# Substitutions in an antibody Fv against a Streptomyces anti-sigma factor antagonist

The target is an anti-sigma factor antagonist from Streptomyces: MLPNRFDLVVSAQPDVTVVTVTGELDMTTCPYVTRATDDLTLKGQILALDLSALTYMDSSGLNVLLTLRNRAHAEDGVLHLCGVPRQALRVLDLTGTRNLFTLRPCLTP

The starting Fv, numbered sequentially along each chain, is: VH: EVQLVQSGAEVKKPGSSVKVSCKASGYTFTDYEIHWVRQAPGQGLEWIGEIDPETGYKNYNQKFKDRATLTVDKSTSTAYMELSSLRSEDTAVYYCARTGDKDDYYFGFDIWGQGTLVTVSS VL: DIQMTQSPSSVSASVGDRVTITCKASQGIRDNLAWYQQKPGKSPKLLIYAGNNLQSGVPSRFSDSGSGTDFTLTISSLQPEDFATYFCQQVLYLPFTFGGGTKVEIK

All structures and outcomes here are computed predictions, and none has been confirmed by experiment.

1. Problem: VH E50 in CDR-H2 forms a salt bridge with target R104, and VL L92 in CDR-L3 pairs backbones with target C106. Is predicted binding up, down or flat after VH E50W with VL L92Q? Solution: Far down, so the starting design remains the current lead. No reliable pose emerges. Removing the salt bridge may hurt, but this mutant cannot separate the two substitutions.

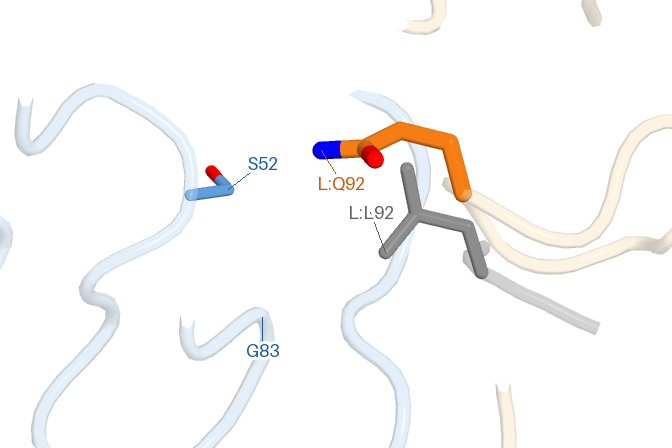
VL L92Q near target S52 and G83, with the old side chain gray, the new one orange and target residues blue. Each close-up shows one of several predicted models, with close polar atoms joined by dashes; a bond that most other predictions lack is treated as absent in the text.

2. Problem: VL R30 in CDR-L1 hydrogen-bonds to the backbone of target S52 and G83 and rests against S52 and P85. Does VL R30N make the modelled association less stable? Solution: No, it becomes more stable, and this mutant becomes the current lead. VL N30 keeps only the S52 bond, while VL L92 gains packing with target S52 and VL Y93 bonds to target D50. The smaller amide may let these neighbors settle closer.

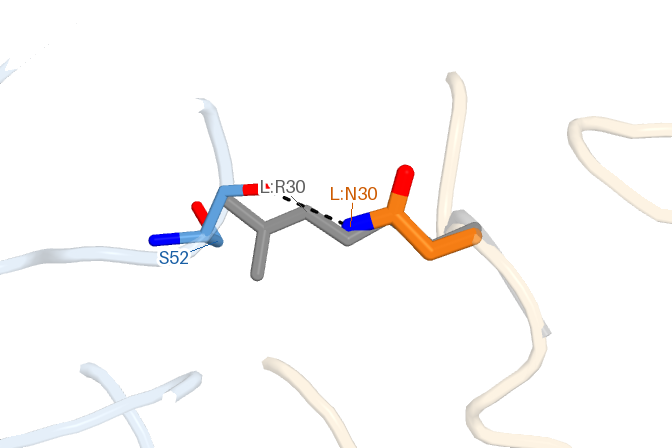
VL R30N beside target S52, with the old binder laid onto the new pose.

3. Problem: VL L92 now touches target S52 as well as pairing with C106. What does VL L92Q alone do to the predicted strength of the complex? Solution: It weakens it greatly. The backbone pairing survives, but the S52 packing and the hydrogen bond from VL N30 disappear. A polar amide seems a poor replacement for leucine's nonpolar branch.

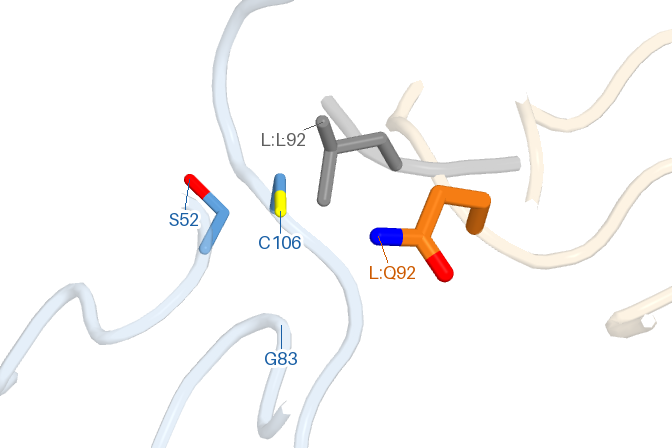
VL L92Q with target S52, G83 and C106.

4. Problem: VL N53 in CDR-L2 has no lasting target contact. If VL N53E goes in, is the modelled complex more or less stable? Solution: More stable, and the substitution joins the current lead. Glutamate makes no lasting contact either, so contacts do not explain the gain. Longer-range attraction to target R86 is one possibility.

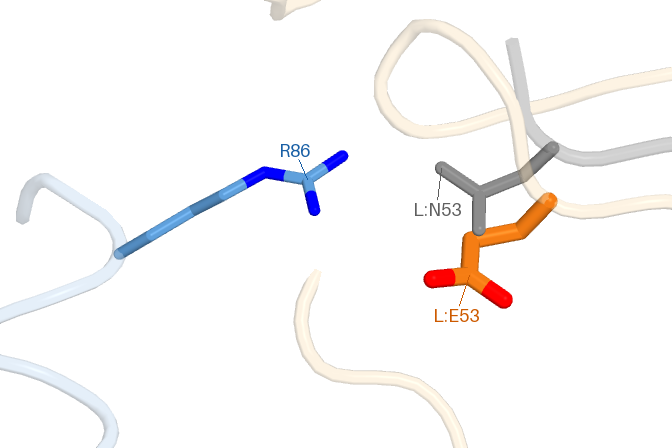
VL N53E and target R86.

5. Problem: With VL E53 present, VL L92 still contacts target S52 and C106. Is predicted binding up, down or flat after VL L92Q? Solution: Far down. The S52 packing and the VL N30 bond vanish again, and a new salt bridge from VH D104 to target R98 apparently cannot compensate.

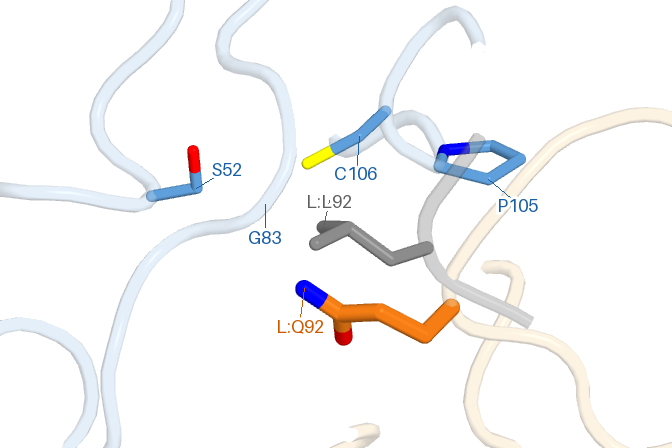
VL L92Q with target S52, G83, P105 and C106.

6. Problem: VL N32 in CDR-L1 does not consistently touch the target. Does VL N32Y make the modelled association less stable? Solution: No, stability is about the same, and the current lead stands. Tyrosine lies against target G83 and bonds to the V84 backbone, but these added contacts bring no evident benefit.

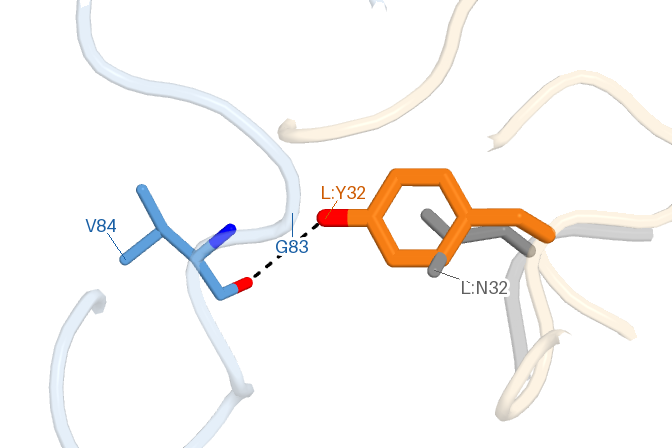
VL N32Y with target G83 and V84.

7. Problem: In CDR-L1, VL N30 bonds to target S52, and VL D31 forms a salt bridge with target R86. What do VL N30R and VL D31T together do to the predicted strength of the complex? Solution: They weaken it greatly. Arginine bonds to the backbone of target S52, G83 and V84, while threonine reduces the salt bridge to a hydrogen bond. The pose shifts, and VL L92 and Y93 lose contacts. Added bulk, lost charge pairing or both could be responsible.

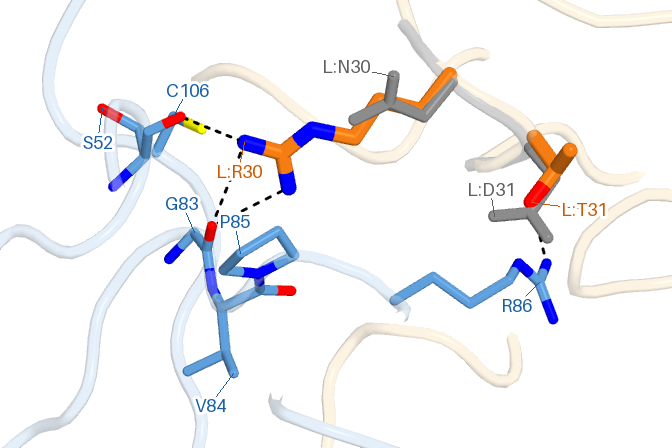
VL N30R and D31T near target S52, G83, V84, P85 and R86, with the old binder laid onto the new pose.

8. Problem: VH D104 in CDR-H3 bonds through its backbone to target R98, and VL N30 bonds to target S52. With VH D104G and VL N30F, is the modelled complex more or less stable? Solution: Less stable. Glycine only grazes R98, phenylalanine rests against target S52 and A53, and VL Y93 loses its own S52 bond. Lost hydrogen bonding or a looser CDR-H3 may contribute, but neither substitution is tested alone.

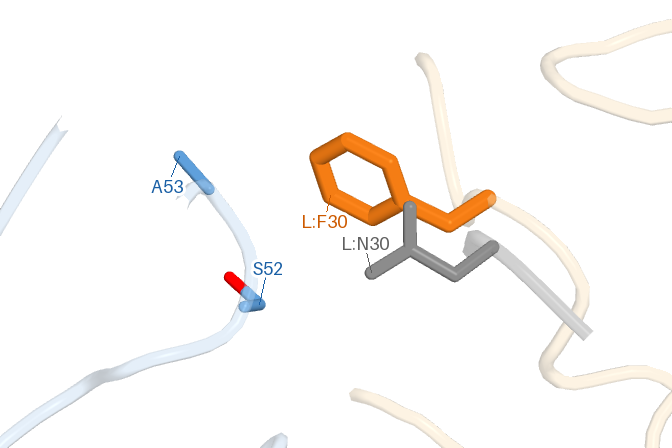
VL N30F with target S52 and A53.

9. Problem: VL L94 in CDR-L3 sits against target P105 and bonds through its backbone to C106 and T108. Is predicted binding up, down or flat after VL L94W? Solution: Far down. Tryptophan keeps those contacts and adds target R104 and L107, but R104 loses its salt bridge with VH E50 and gains one with VH D52. The large ring probably disturbs the arginine's placement.

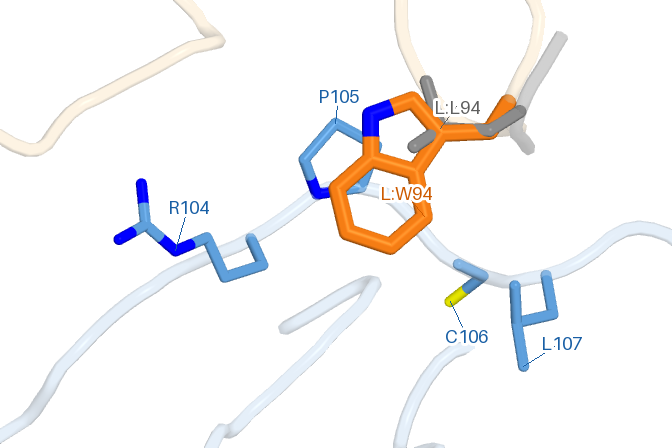
VL L94W with target R104, P105, C106 and L107.

10. Problem: VH Y57 in CDR-H2 lies against target I46, H80 and R104. Does VH Y57D make the modelled association less stable? Solution: Yes, much less stable. Aspartate holds no lasting contact, and VL Y93 loses touch with target D50 and L107. A short, acidic side chain probably suits the surface around nonpolar I46 poorly.

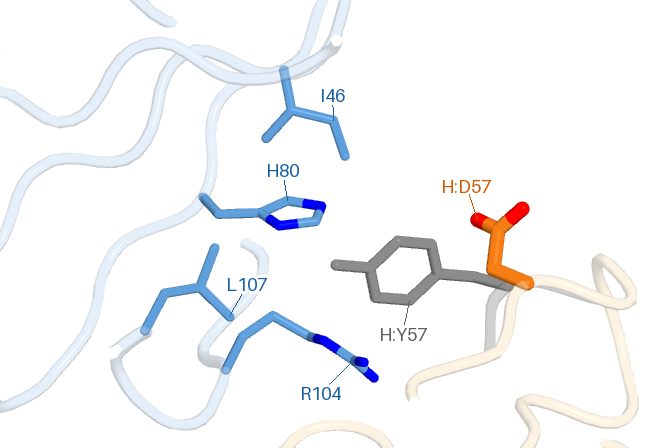
VH Y57D with target I46, H80, R104 and L107.

11. Problem: VL Y93 in CDR-L3 hydrogen-bonds to target D50 and S52 and covers C106 and L107. What does VL Y93W do to the predicted strength of the complex? Solution: It weakens it. Tryptophan extends the packing to target P109 but makes neither hydrogen bond, suggesting that tyrosine's hydroxyl matters more than extra ring surface.

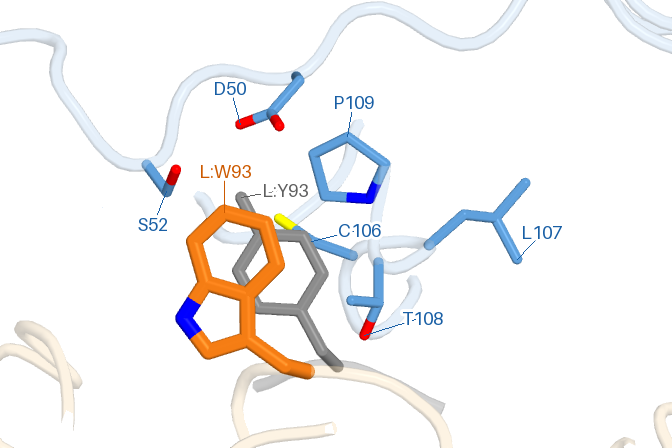
VL Y93W with target D50, S52 and C106 through P109.

12. Problem: VL Y93 has those same contacts in the current lead. If VL Y93N goes in, is the modelled complex more or less stable? Solution: Less stable. Asparagine only brushes target C106 and T108. Although polar, it appears too short to reach target D50 and S52 or replace the ring's packing.

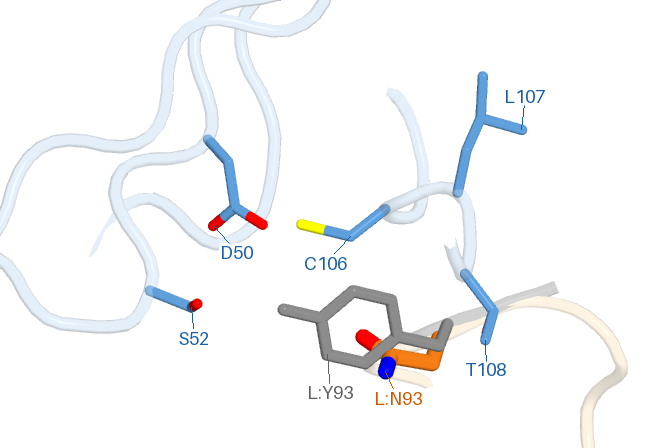
VL Y93N with target D50, S52 and C106 through T108.

13. Problem: VL L92 touches target S52 and pairs backbones with C106. Is predicted binding up, down or flat after VL L92Y? Solution: Far down. Tyrosine keeps the pairing but leans on C106 instead of S52, the pose shifts, and VL N30 loses its bond. The site seems to need leucine's shape as well as nonpolar surface.

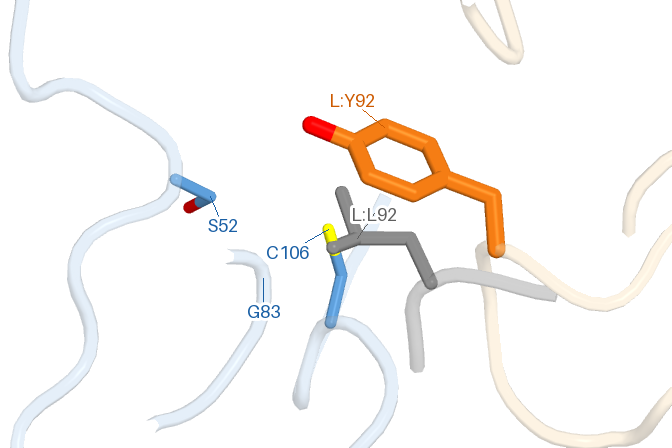
VL L92Y with target S52, G83 and C106.

14. Problem: VL L94 contacts target P105, C106 and T108. Does VL L94N make the modelled association less stable? Solution: Yes, much less stable. Asparagine keeps these contacts, yet, as with tryptophan, VH E50 loses target R104 and VH Y57 loses target I46. Leucine may therefore support the adjoining VH contacts.

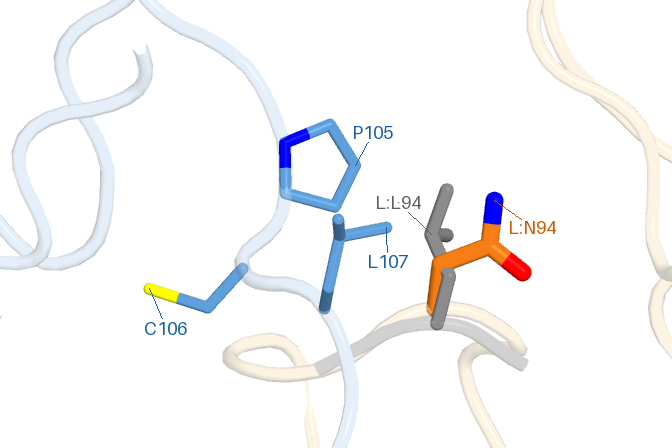
VL L94N with target P105, C106 and L107.

15. Problem: VH Y105 in CDR-H3 rests against target L89, and VL L92 contacts target S52 and C106. What do VH Y105D and VL L92M together do to the predicted strength of the complex? Solution: They weaken it. Both positions keep their contacts, and aspartate adds a salt bridge with target R98. However, VL N30, A50 and Y93 lose hydrogen bonds to target S52, R86 and D50, respectively. These losses may outweigh the gains, though neither substitution can be singled out.

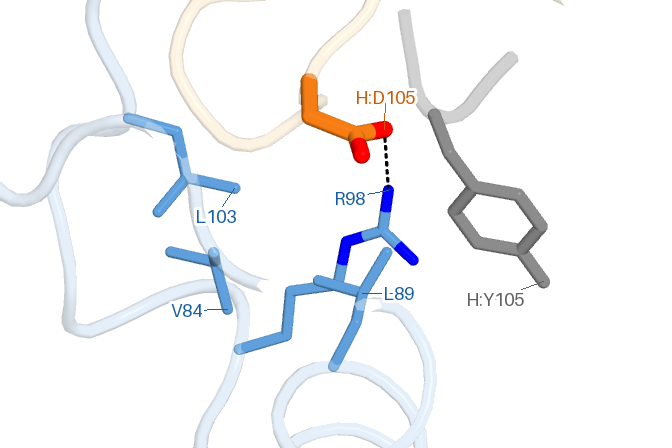
VH Y105D near target V84, L89, R98 and L103, with the old binder laid onto the new pose.

16. Problem: VH Y57 touches target I46, H80 and R104, while VH D110 in CDR-H3 has no lasting target contact. With VH Y57R and VH D110A, is the modelled complex more or less stable? Solution: More stable, and both enter the current lead. Arginine keeps only the I46 contact, plausibly through its long aliphatic stem, and alanine makes no lasting contact. The contacts do not explain the gain, which could come from either substitution.

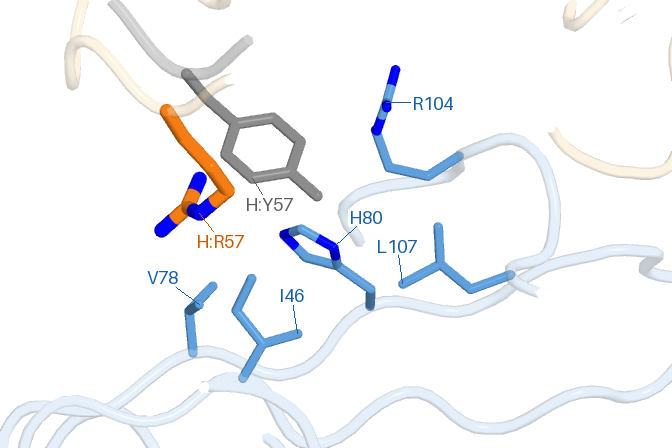
VH Y57R with target I46, V78, H80, R104 and L107.

17. Problem: VH R57 lies against target I46. Is predicted binding up, down or flat after VH R57K? Solution: About flat, so arginine stays. Lysine only skims I46, suggesting that either long, basic side chain serves and that close packing here is not essential.

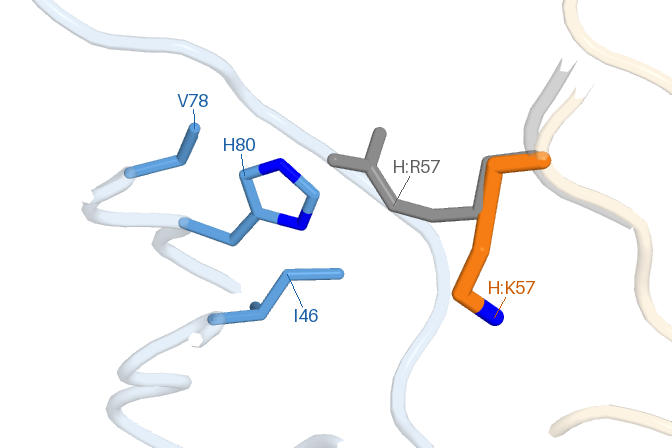
VH R57K with target I46, V78 and H80.

The best design is mutant 16, which carries VH Y57R, VH D110A, VL R30N and VL N53E and is predicted to bind far better than the start: VH: EVQLVQSGAEVKKPGSSVKVSCKASGYTFTDYEIHWVRQAPGQGLEWIGEIDPETGRKNYNQKFKDRATLTVDKSTSTAYMELSSLRSEDTAVYYCARTGDKDDYYFGFAIWGQGTLVTVSS VL: DIQMTQSPSSVSASVGDRVTITCKASQGINDNLAWYQQKPGKSPKLLIYAGNELQSGVPSRFSDSGSGTDFTLTISSLQPEDFATYFCQQVLYLPFTFGGGTKVEIK

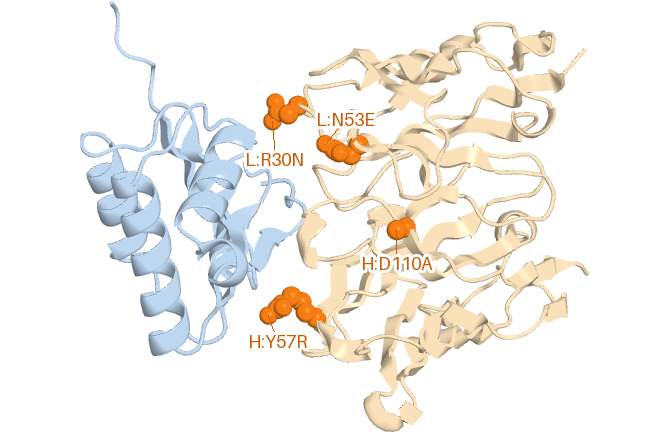
The final complex, with the target pale blue, the binder pale orange and side chains that differ from the start as orange spheres.

The predictions favor a binder whose CDR-L3 lies along target P105 to T108, with VL L92 and L94 pairing backbones with C106. Both positions prefer leucine to the amides and aromatic rings tried. Between them, VL Y93 supplies a ring for packing and a hydroxyl for target D50 and S52. Nearby, the small amide of VL N30 suits the S52 backbone.

Around this core, the favored design meets target arginines with acids: VH E33 and E50 at R104, and VL D31 at R86, perhaps helped by VL E53. VH Y105 and F107 pack along target R98 and L103 to P105. VH position 57 favors a long side chain over aspartate, with arginine or lysine doing best in the presence of VH A110. The predictions argue against adding bulk or new salt bridges at the cost of the hydrogen bonds around target S52 or the pairing of VH E50 with target R104.